Researcher: A phenylalanine on one of the target's helices stands out at this site, with both binder helices gathered around it. The target is a STAS/SEC14 domain-containing protein from Marinifaba aquimaris: MTTHTLSFGTITLLQKDIAEVIVNDGVEMNLEMVETYHQFLLENMPESFSLLINKKNAYTYSFEAQLQLATLTQINSMAVLVYSNISAAATKNLATMPRAIPWKLEVFNDRKNAIKWLQKKQNYTN

The starting design is a 63-residue minibinder: MKESERKELEEILKGYRRQIEEAEKFIERLGENPESRYDEKSIVRQYMRQIRKSIREFLKFLN

Modelled complex:
Amino acid sequence: MTTHTLSFGTITLLQKDIAEVIVNDGVEMNLEMVETYHQFLLENMPESFSLLINKKNAYTYSFEAQLQLATLTQINSMAVLVYSNISAAATKNLATMPRAIPWKLEVFNDRKNAIKWLQKKQNYTN
Amino acid sequence: MKESERKELEEILKGYRRQIEEAEKFIERLGENPESRYDEKSIVRQYMRQIRKSIREFLKFLN
């Protein structure tokens, strides 16, 4: 299991086509950080991949960063692991923001279930 | 409501209010640029409506 450290958090390759993202506590993600995050994914993941968004830390997005977040067509699905009902509600509100193509996103409070769901969504032929 | 949940909620609301301020400035810059695309303003306004809706929903938790 390989973990890569970026200025705003870590990305851990759980398997070839699934990565776990943890943003550092107190970070406000700006547009430059989102661009760095997307570039890392494009360089290190295959043409189709899925993400485990682990919200163990509290973080926010600037308006422009939120507009650009997760717009890569290579992202197949996102499982968001939350640790409170407040975080779950905030994640669901983020998922309802207007987009050309809706995110394939599900909220989880159990890491094993989140990973199992991502594996099922990612297809056997990655 | 537990204190940890109240603190988390207050930080979320603070973030949403900041996002509204940033979005208002973003729309102003779009209006000043004659090359601005019409659909960009519409998308940002839809985003702001969703943020305002989220603020209203989260304010109910502070009761």
């Amino acid at each position: 299991m390989t973990t890569h450290t970026l200025s705003f958090g870590t990305i851990t390759l759980l398997q070839k086509d699934i990565a776990e993202v943890i943003v550092n506590d107190g970070v406000e993600m700006n547009l430059e950080m989102v661009e760095t995050y997307h570039q890392f994914l494009l360089e290190n993941m295959p043409e189709s991949f899925s993400l485990l968004i682990n919200k163990k830390n509290a973080y926010t997005y600037s308006f422009e960063a939120q507009l650009q977040l997760a717009t890569l067509t290579q992202i197949n699905s996102m499982a968001v692991l939350v640790y409170s009902n407040i975080s779950a509600a905030a994640t669901k509100n983020l998922a309802t923001m207007p987009r050309a193509i809706p995110w394939k996103l599900e909220v989880f409070n159990d890491r094993k279930n989140a990973i199992k769901w991502l594996q099922k969504k990612q297809n056997y032929t990655n | 409501m537990k204190e940890s949940e109240r603190k988390e909620l207050e930080e979320i609301l603070k973030g949403y209010r900041r996002q509204i301020e940033e979005a208002e400035k973003f729309i102003e810059r779009l209006g000043e640029n004659p090359e601005s695309r019409y659909d960009e303003k519409s998308i940002v306004r839809q985003y702001m409506r969703q943020i305002r809706k989220s603020i209203r929903e989260f304010l109910k938790f502070l009761n």

Modeller: That residue is the target's Phe63. All structures and binding effects here are computed estimates, untested by experiment. Each mutant is built on and compared with the template, meaning the best binder so far.

Researcher: The binder's Tyr47 lies against target Phe63, Gln66, Leu67, Met97 and Pro98, and its Phe58 against Ala89 and Ala90. How do tyrosine 47 to phenylalanine and phenylalanine 58 to tryptophan affect the bound state?

Modeller: They are predicted to destabilise it, so the template stays. No reliable bound arrangement emerges, leaving no contacts to explain why.

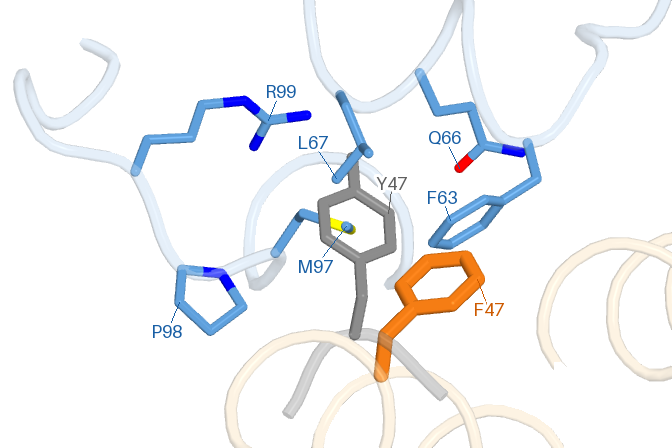
Tyrosine 47 to phenylalanine, with the old side chain gray, the new one orange, and target residues including Phe63 and Met97 blue. Each close-up shows one of several predicted models, with close polar atoms joined by dashes; the description keeps to bonds found in a majority of the models.

Researcher: The binder's Gly15, in its first helix, has no steady partner. Where does glycine 15 to serine stand?

Modeller: Ahead of the template in predicted binding, so it is kept. Ser15 rests against target Thr60. It probably fills a small gap, and replacing flexible glycine may also steady the helix.

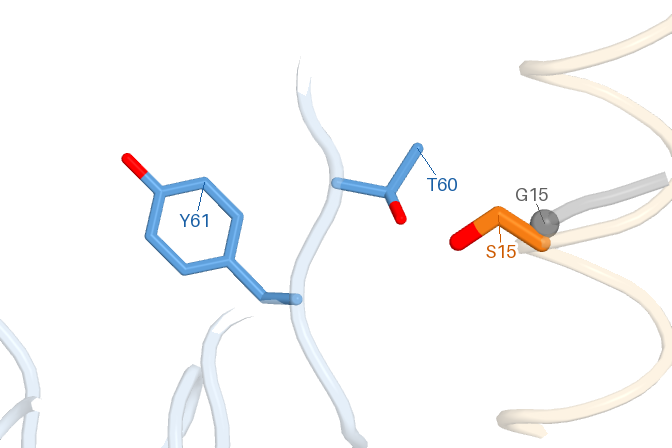
Glycine 15 to serine, beside target Thr60 and Tyr61.

Researcher: The binder's Glu8 hydrogen-bonds to target Ser84 and touches Ile86, while its Arg18 forms a salt bridge with target Glu28. Would glutamate 8 to lysine with arginine 18 to lysine strengthen the grip?

Modeller: No, the predicted grip is far weaker, and the binder cannot be placed with confidence. Reversing one charge or shortening the salt-bridging side chain could each be responsible.

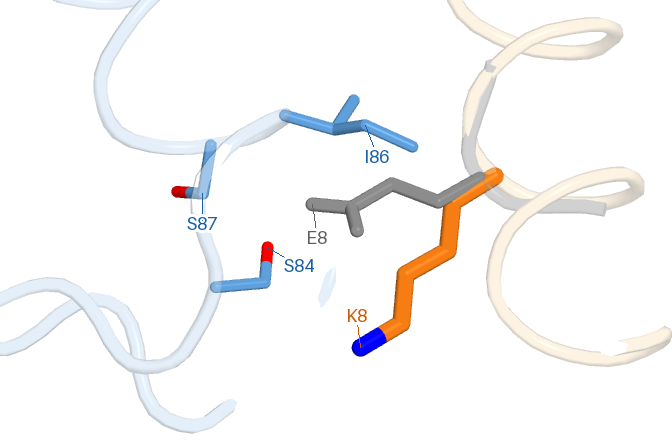
Glutamate 8 to lysine, near target Ser84, Ile86 and Ser87.

Researcher: The binder's Glu11 grazes target Thr60, and its Ile51 meets target Met97. Summarise the consequence of glutamate 11 to leucine with isoleucine 51 to phenylalanine.

Modeller: Enhanced binding is predicted, and both join the template. Leu11 covers target Ala58 and Thr60, while Phe51 reaches Phe63 as well as Met97. Burying more nonpolar surface plausibly outweighs the lost hydrogen bond from binder Gln19 to target Gln66, though neither mutation can be credited alone.

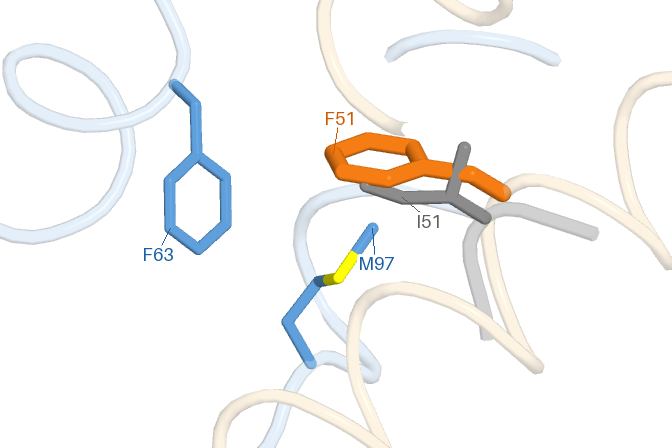
Isoleucine 51 to phenylalanine, with target Phe63 and Met97.

Researcher: The binder's Phe26 touches target Phe63, Glu64 and Leu67, and its Tyr47 now also hydrogen-bonds to the target's Pro98 backbone. Is phenylalanine 26 to valine with tyrosine 47 to glutamate bad news?

Modeller: Yes, predicted binding falls. Val26 retains only target Phe63, and Glu47 loses Leu67 and the backbone bond. Removing two rings while putting a charge beside a nonpolar patch probably makes burial less favorable.

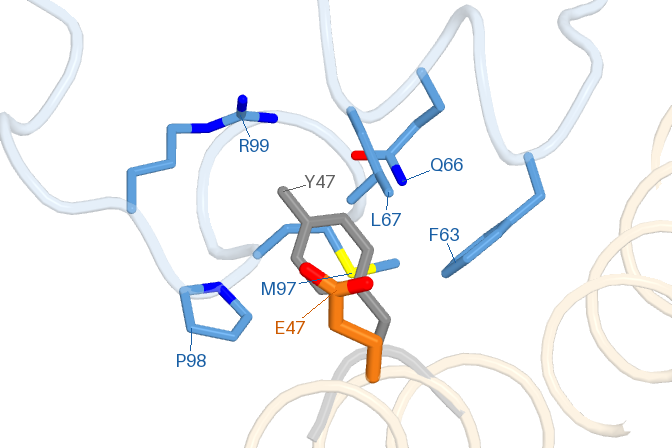
Tyrosine 47 to glutamate, among target Phe63, Leu67, Met97 and Pro98.

Researcher: Take the same tyrosine, with its ring contacts and backbone bond. Is tyrosine 47 to valine alone a help, a hindrance or neither?

Modeller: Neither, by prediction, so tyrosine stays. Val47 keeps target Met97 and Pro98 but leaves Phe63 and Leu67, while binder Gln50 gains a hydrogen bond to target Thr96. The ring appears dispensable in this template.

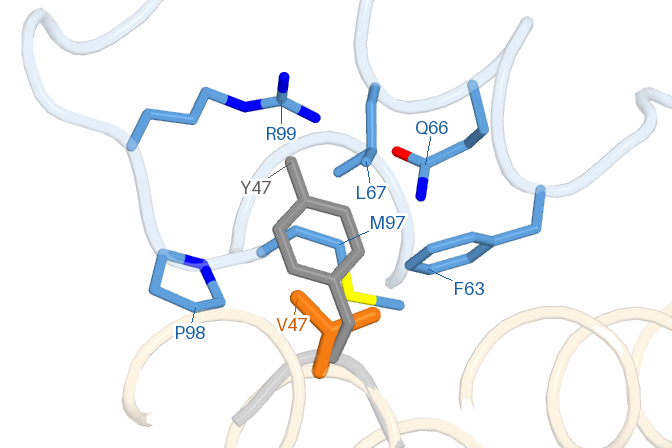
Tyrosine 47 to valine, with target Phe63, Met97 and Pro98.

Researcher: The binder's Gln19 hydrogen-bonds to the backbone of target Tyr61 and lies against Ser62 and Phe63. What does glutamine 19 to leucine do to the bound state?

Modeller: It greatly destabilises the modelled complex. Leu19 still touches Ser62 and Phe63, but its side chain cannot hydrogen-bond. Since this is the only mutation, the backbone bond looks important: covering a polar group without giving it a partner is generally costly.

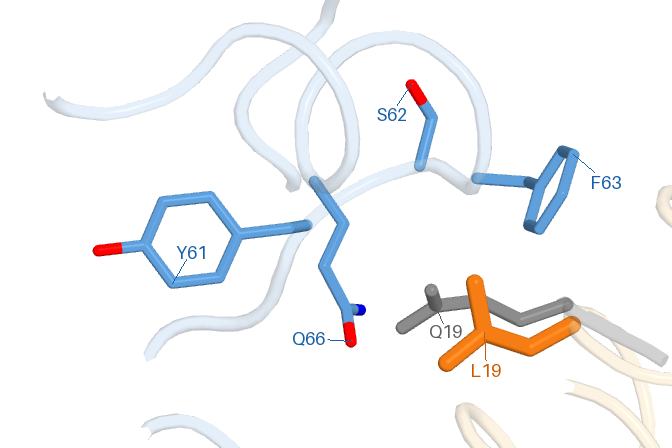
Glutamine 19 to leucine, beside target Tyr61, Ser62 and Phe63.

Researcher: The binder's Glu22 touches target Phe63 and bonds to its backbone, despite the like charge of target Glu28 nearby. Binder Phe58 covers target Ala89 and Ala90. Where does glutamate 22 to aspartate with phenylalanine 58 to tyrosine stand?

Modeller: Far behind the template in predicted binding. Asp22 loses the backbone bond, probably because it is shorter. Tyr58 trades its packing on the alanines for a hydrogen bond to the Ala90 backbone. Either loss could account for the drop.

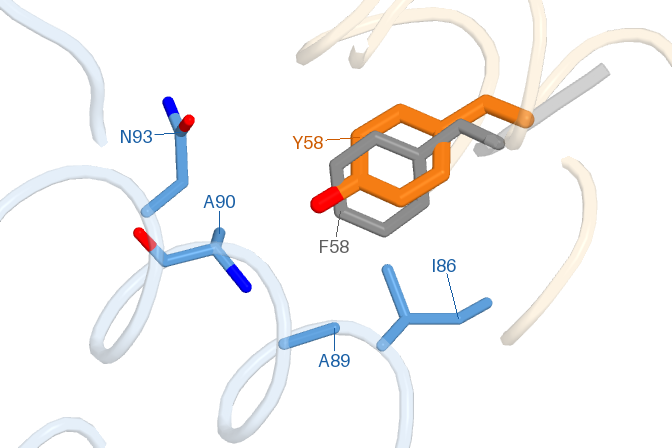
Phenylalanine 58 to tyrosine, near target Ala89, Ala90 and Asn93.

Researcher: The binder's Ile27 has no steady target contact, its Glu57 brushes target Asn93, and its Phe61 meets target Ile86. Would isoleucine 27 to leucine, glutamate 57 to glutamine and phenylalanine 61 to isoleucine tighten the grip?

Modeller: Yes, stronger binding is predicted, and all three are carried forward. Gln57 hydrogen-bonds to Asn93, while Leu27 and Ile61 make no lasting contact. Binder Phe51 also shifts from target Met97 to Leu94. The new pairing of amides may help, but its effect is not isolated.

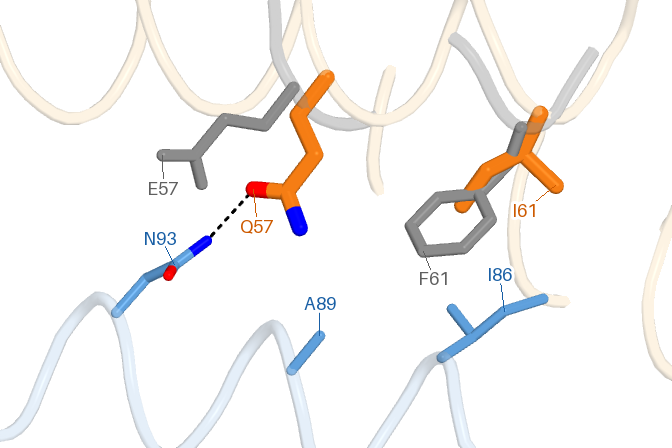
Glutamate 57 to glutamine and phenylalanine 61 to isoleucine, with target Ile86, Ala89 and Asn93.

Researcher: The binder's Ala23 sits against target Phe63, and its Phe58 against the two alanines. What follows from alanine 23 to leucine with phenylalanine 58 to methionine?

Modeller: Sharply reduced binding is predicted. Both positions keep their partners, but binder Glu22 and Phe26 stop packing against Phe63. The larger leucine may crowd its neighbours away, although methionine could also be a poor substitute for the ring.

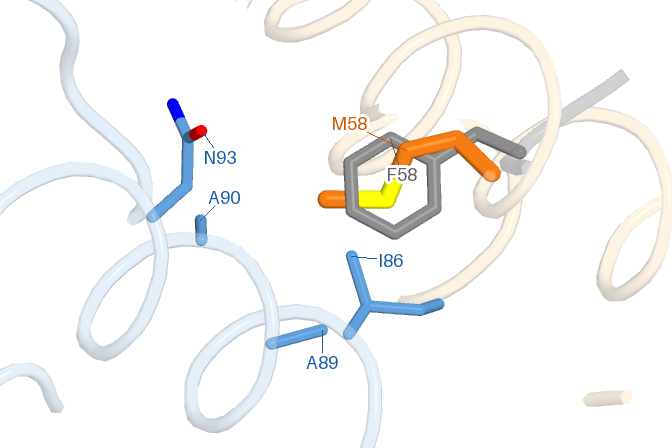
Phenylalanine 58 to methionine, beside target Ala89 and Ala90.

Researcher: The binder's Phe26 rests on target Phe63, Glu64 and Leu67. Is phenylalanine 26 to tyrosine bad news?

Modeller: Neither good nor bad for predicted binding, so the template stands. Tyr26 has the same partners, suggesting that the ring does the work and the hydroxyl adds little.

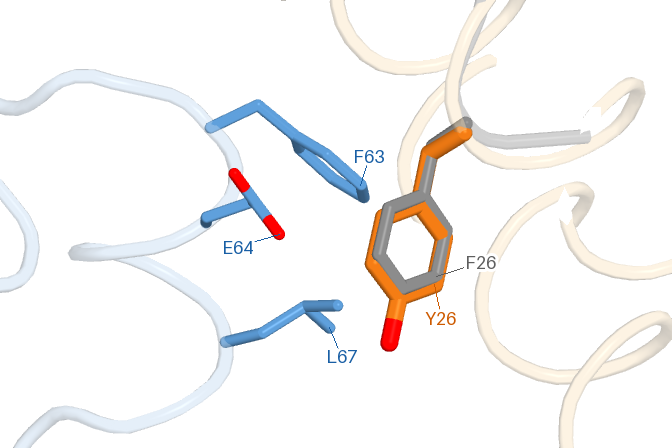
Phenylalanine 26 to tyrosine, with target Phe63, Glu64 and Leu67.

Researcher: The binder's Glu8, Gln57 and Phe58 engage the target from Ser84 to Asn93. What is your verdict on glutamate 8 to glycine, glutamine 57 to histidine and phenylalanine 58 to threonine?

Modeller: A major hindrance, by prediction. Gly8 only skims target Ala58, His57 and Thr58 have no steady partners, and binder Ser54 loses its hydrogen bond to Asn93. The hold on that stretch seems to loosen at several points together.

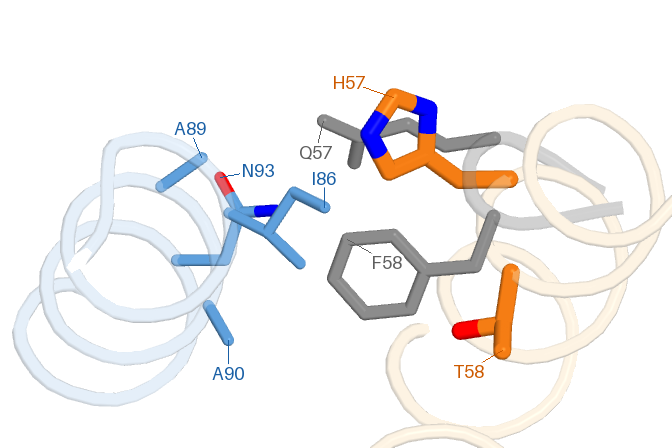
Phenylalanine 58 to threonine and glutamine 57 to histidine, near target Ala89, Ala90 and Asn93.

Researcher: The binder's Glu8 bonds to target Ser84 and, like its Leu9, touches target Ile86. Its Tyr47 now meets target Phe63, Gln66, Leu67 and Met97. How do glutamate 8 to leucine, leucine 9 to alanine and tyrosine 47 to phenylalanine affect the bound state?

Modeller: Its computed stability is about the same, and none is kept. Leu8 lies against target Ala58, Ile86 and Ser87, Ala9 still reaches Ile86, and Phe47 adds Pro98 to the tyrosine's partners. New packing may offset the lost Ser84 bond.

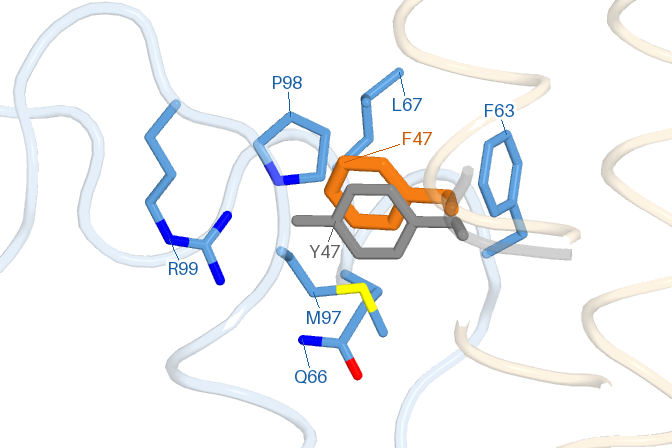
Tyrosine 47 to phenylalanine, among target Phe63, Gln66, Leu67 and Pro98.

Researcher: The binder's Glu8 and Gln19 bond to target Ser84 and the Tyr61 backbone, respectively. Where does glutamate 8 to alanine with glutamine 19 to glutamate stand?

Modeller: Far behind the template in the predictions, with no dependable bound structure. Charged glutamate cannot donate a hydrogen bond as glutamine does, which would fit the leucine result at position 19, but Ala8 may contribute too.

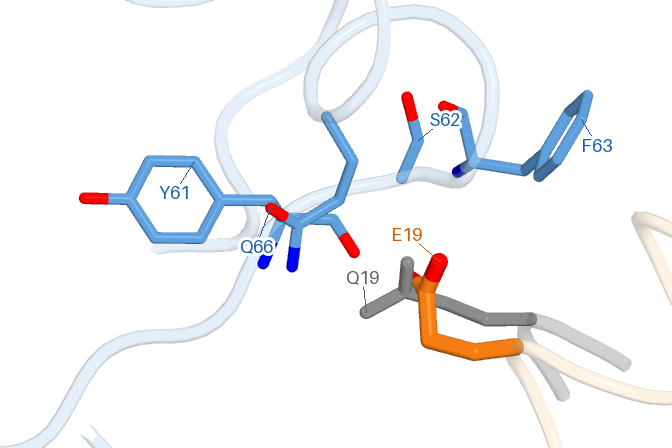
Glutamine 19 to glutamate, beside target Tyr61, Ser62 and Phe63.

Researcher: The binder's Arg37, in the loop, has no steady target partner, whereas its Tyr47 lies in the patch around target Phe63. Would arginine 37 to threonine with tyrosine 47 to phenylalanine strengthen the grip?

Modeller: No, predicted binding stays roughly where it was, and the template is unchanged. Thr37 finds no partner either, and Phe47 keeps the patch while adding target Arg99. The hydroxyl again seems unnecessary, which casts suspicion on Trp58 in the first mutant, although that template differs.

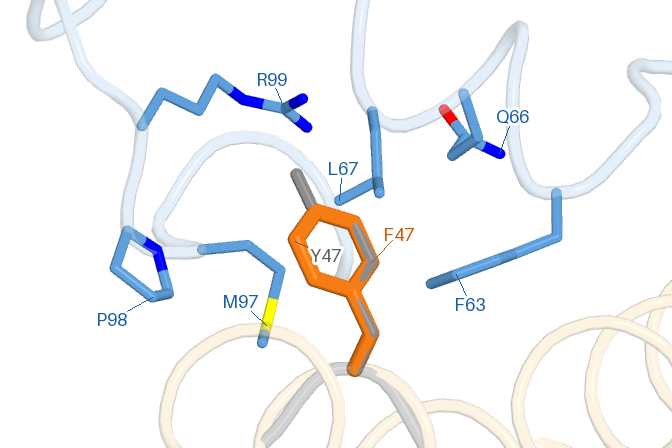
Tyrosine 47 to phenylalanine, with target Phe63, Met97 and Arg99.

Researcher: The binder's Glu8 meets target Ser84 and Ile86, its Tyr47 the Phe63 patch, and its Phe58 the alanines. Summarise glutamate 8 to histidine, tyrosine 47 to leucine and phenylalanine 58 to isoleucine.

Modeller: Greatly reduced binding is expected. His8 touches target Ala58, Ile86 and Ser87, and Leu47 touches Phe63, Met97 and Pro98. Ile58 loses steady contact, and binder Gln57 loses its Asn93 bond. Since positions 8 and 47 tolerate some other substitutions, losing Phe58 is the likeliest cause.

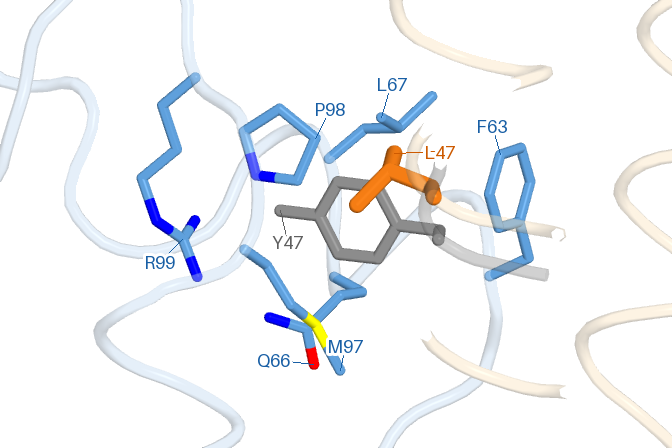
Tyrosine 47 to leucine, near target Phe63, Met97 and Pro98.

Researcher: Which design comes out best overall?

Modeller: The one carrying Leu11, Ser15, Leu27, Phe51, Gln57 and Ile61. Its interface is confidently modelled, and it is predicted to bind far better than the start: MKESERKELELILKSYRRQIEEAEKFLERLGENPESRYDEKSIVRQYMRQFRKSIRQFLKILN

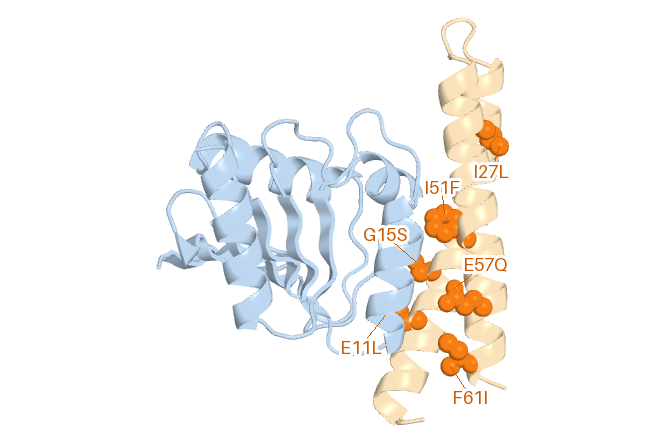
The whole final complex, with the target pale blue, the binder pale orange and side chains that differ from the start as orange spheres.

Researcher: What does this target want from a binder?

Modeller: The predictions favor enclosing target Phe63 with rings at binder positions 26 and 51 and a small residue at 23. Beside these, Gln19 and Glu22 supply hydrogen bonds to the target backbone, with the clearest evidence for Gln19. Serine at 15, and probably leucine at 11, suit the loop around target Thr60.

Further along the target, they favor binder Phe58 over Ala89 and Ala90, with binder Ser54 and Gln57 as neutral polar partners for Asn93. Every mutant replacing Phe58 fares worse, though each carries other mutations too. Binder position 47 accepts phenylalanine or valine, and 26 accepts tyrosine.

They argue against removing the amide at 19 and, less certainly, against shortening 22, enlarging 23, putting a negative charge at 47 or placing lysines at both 8 and 18.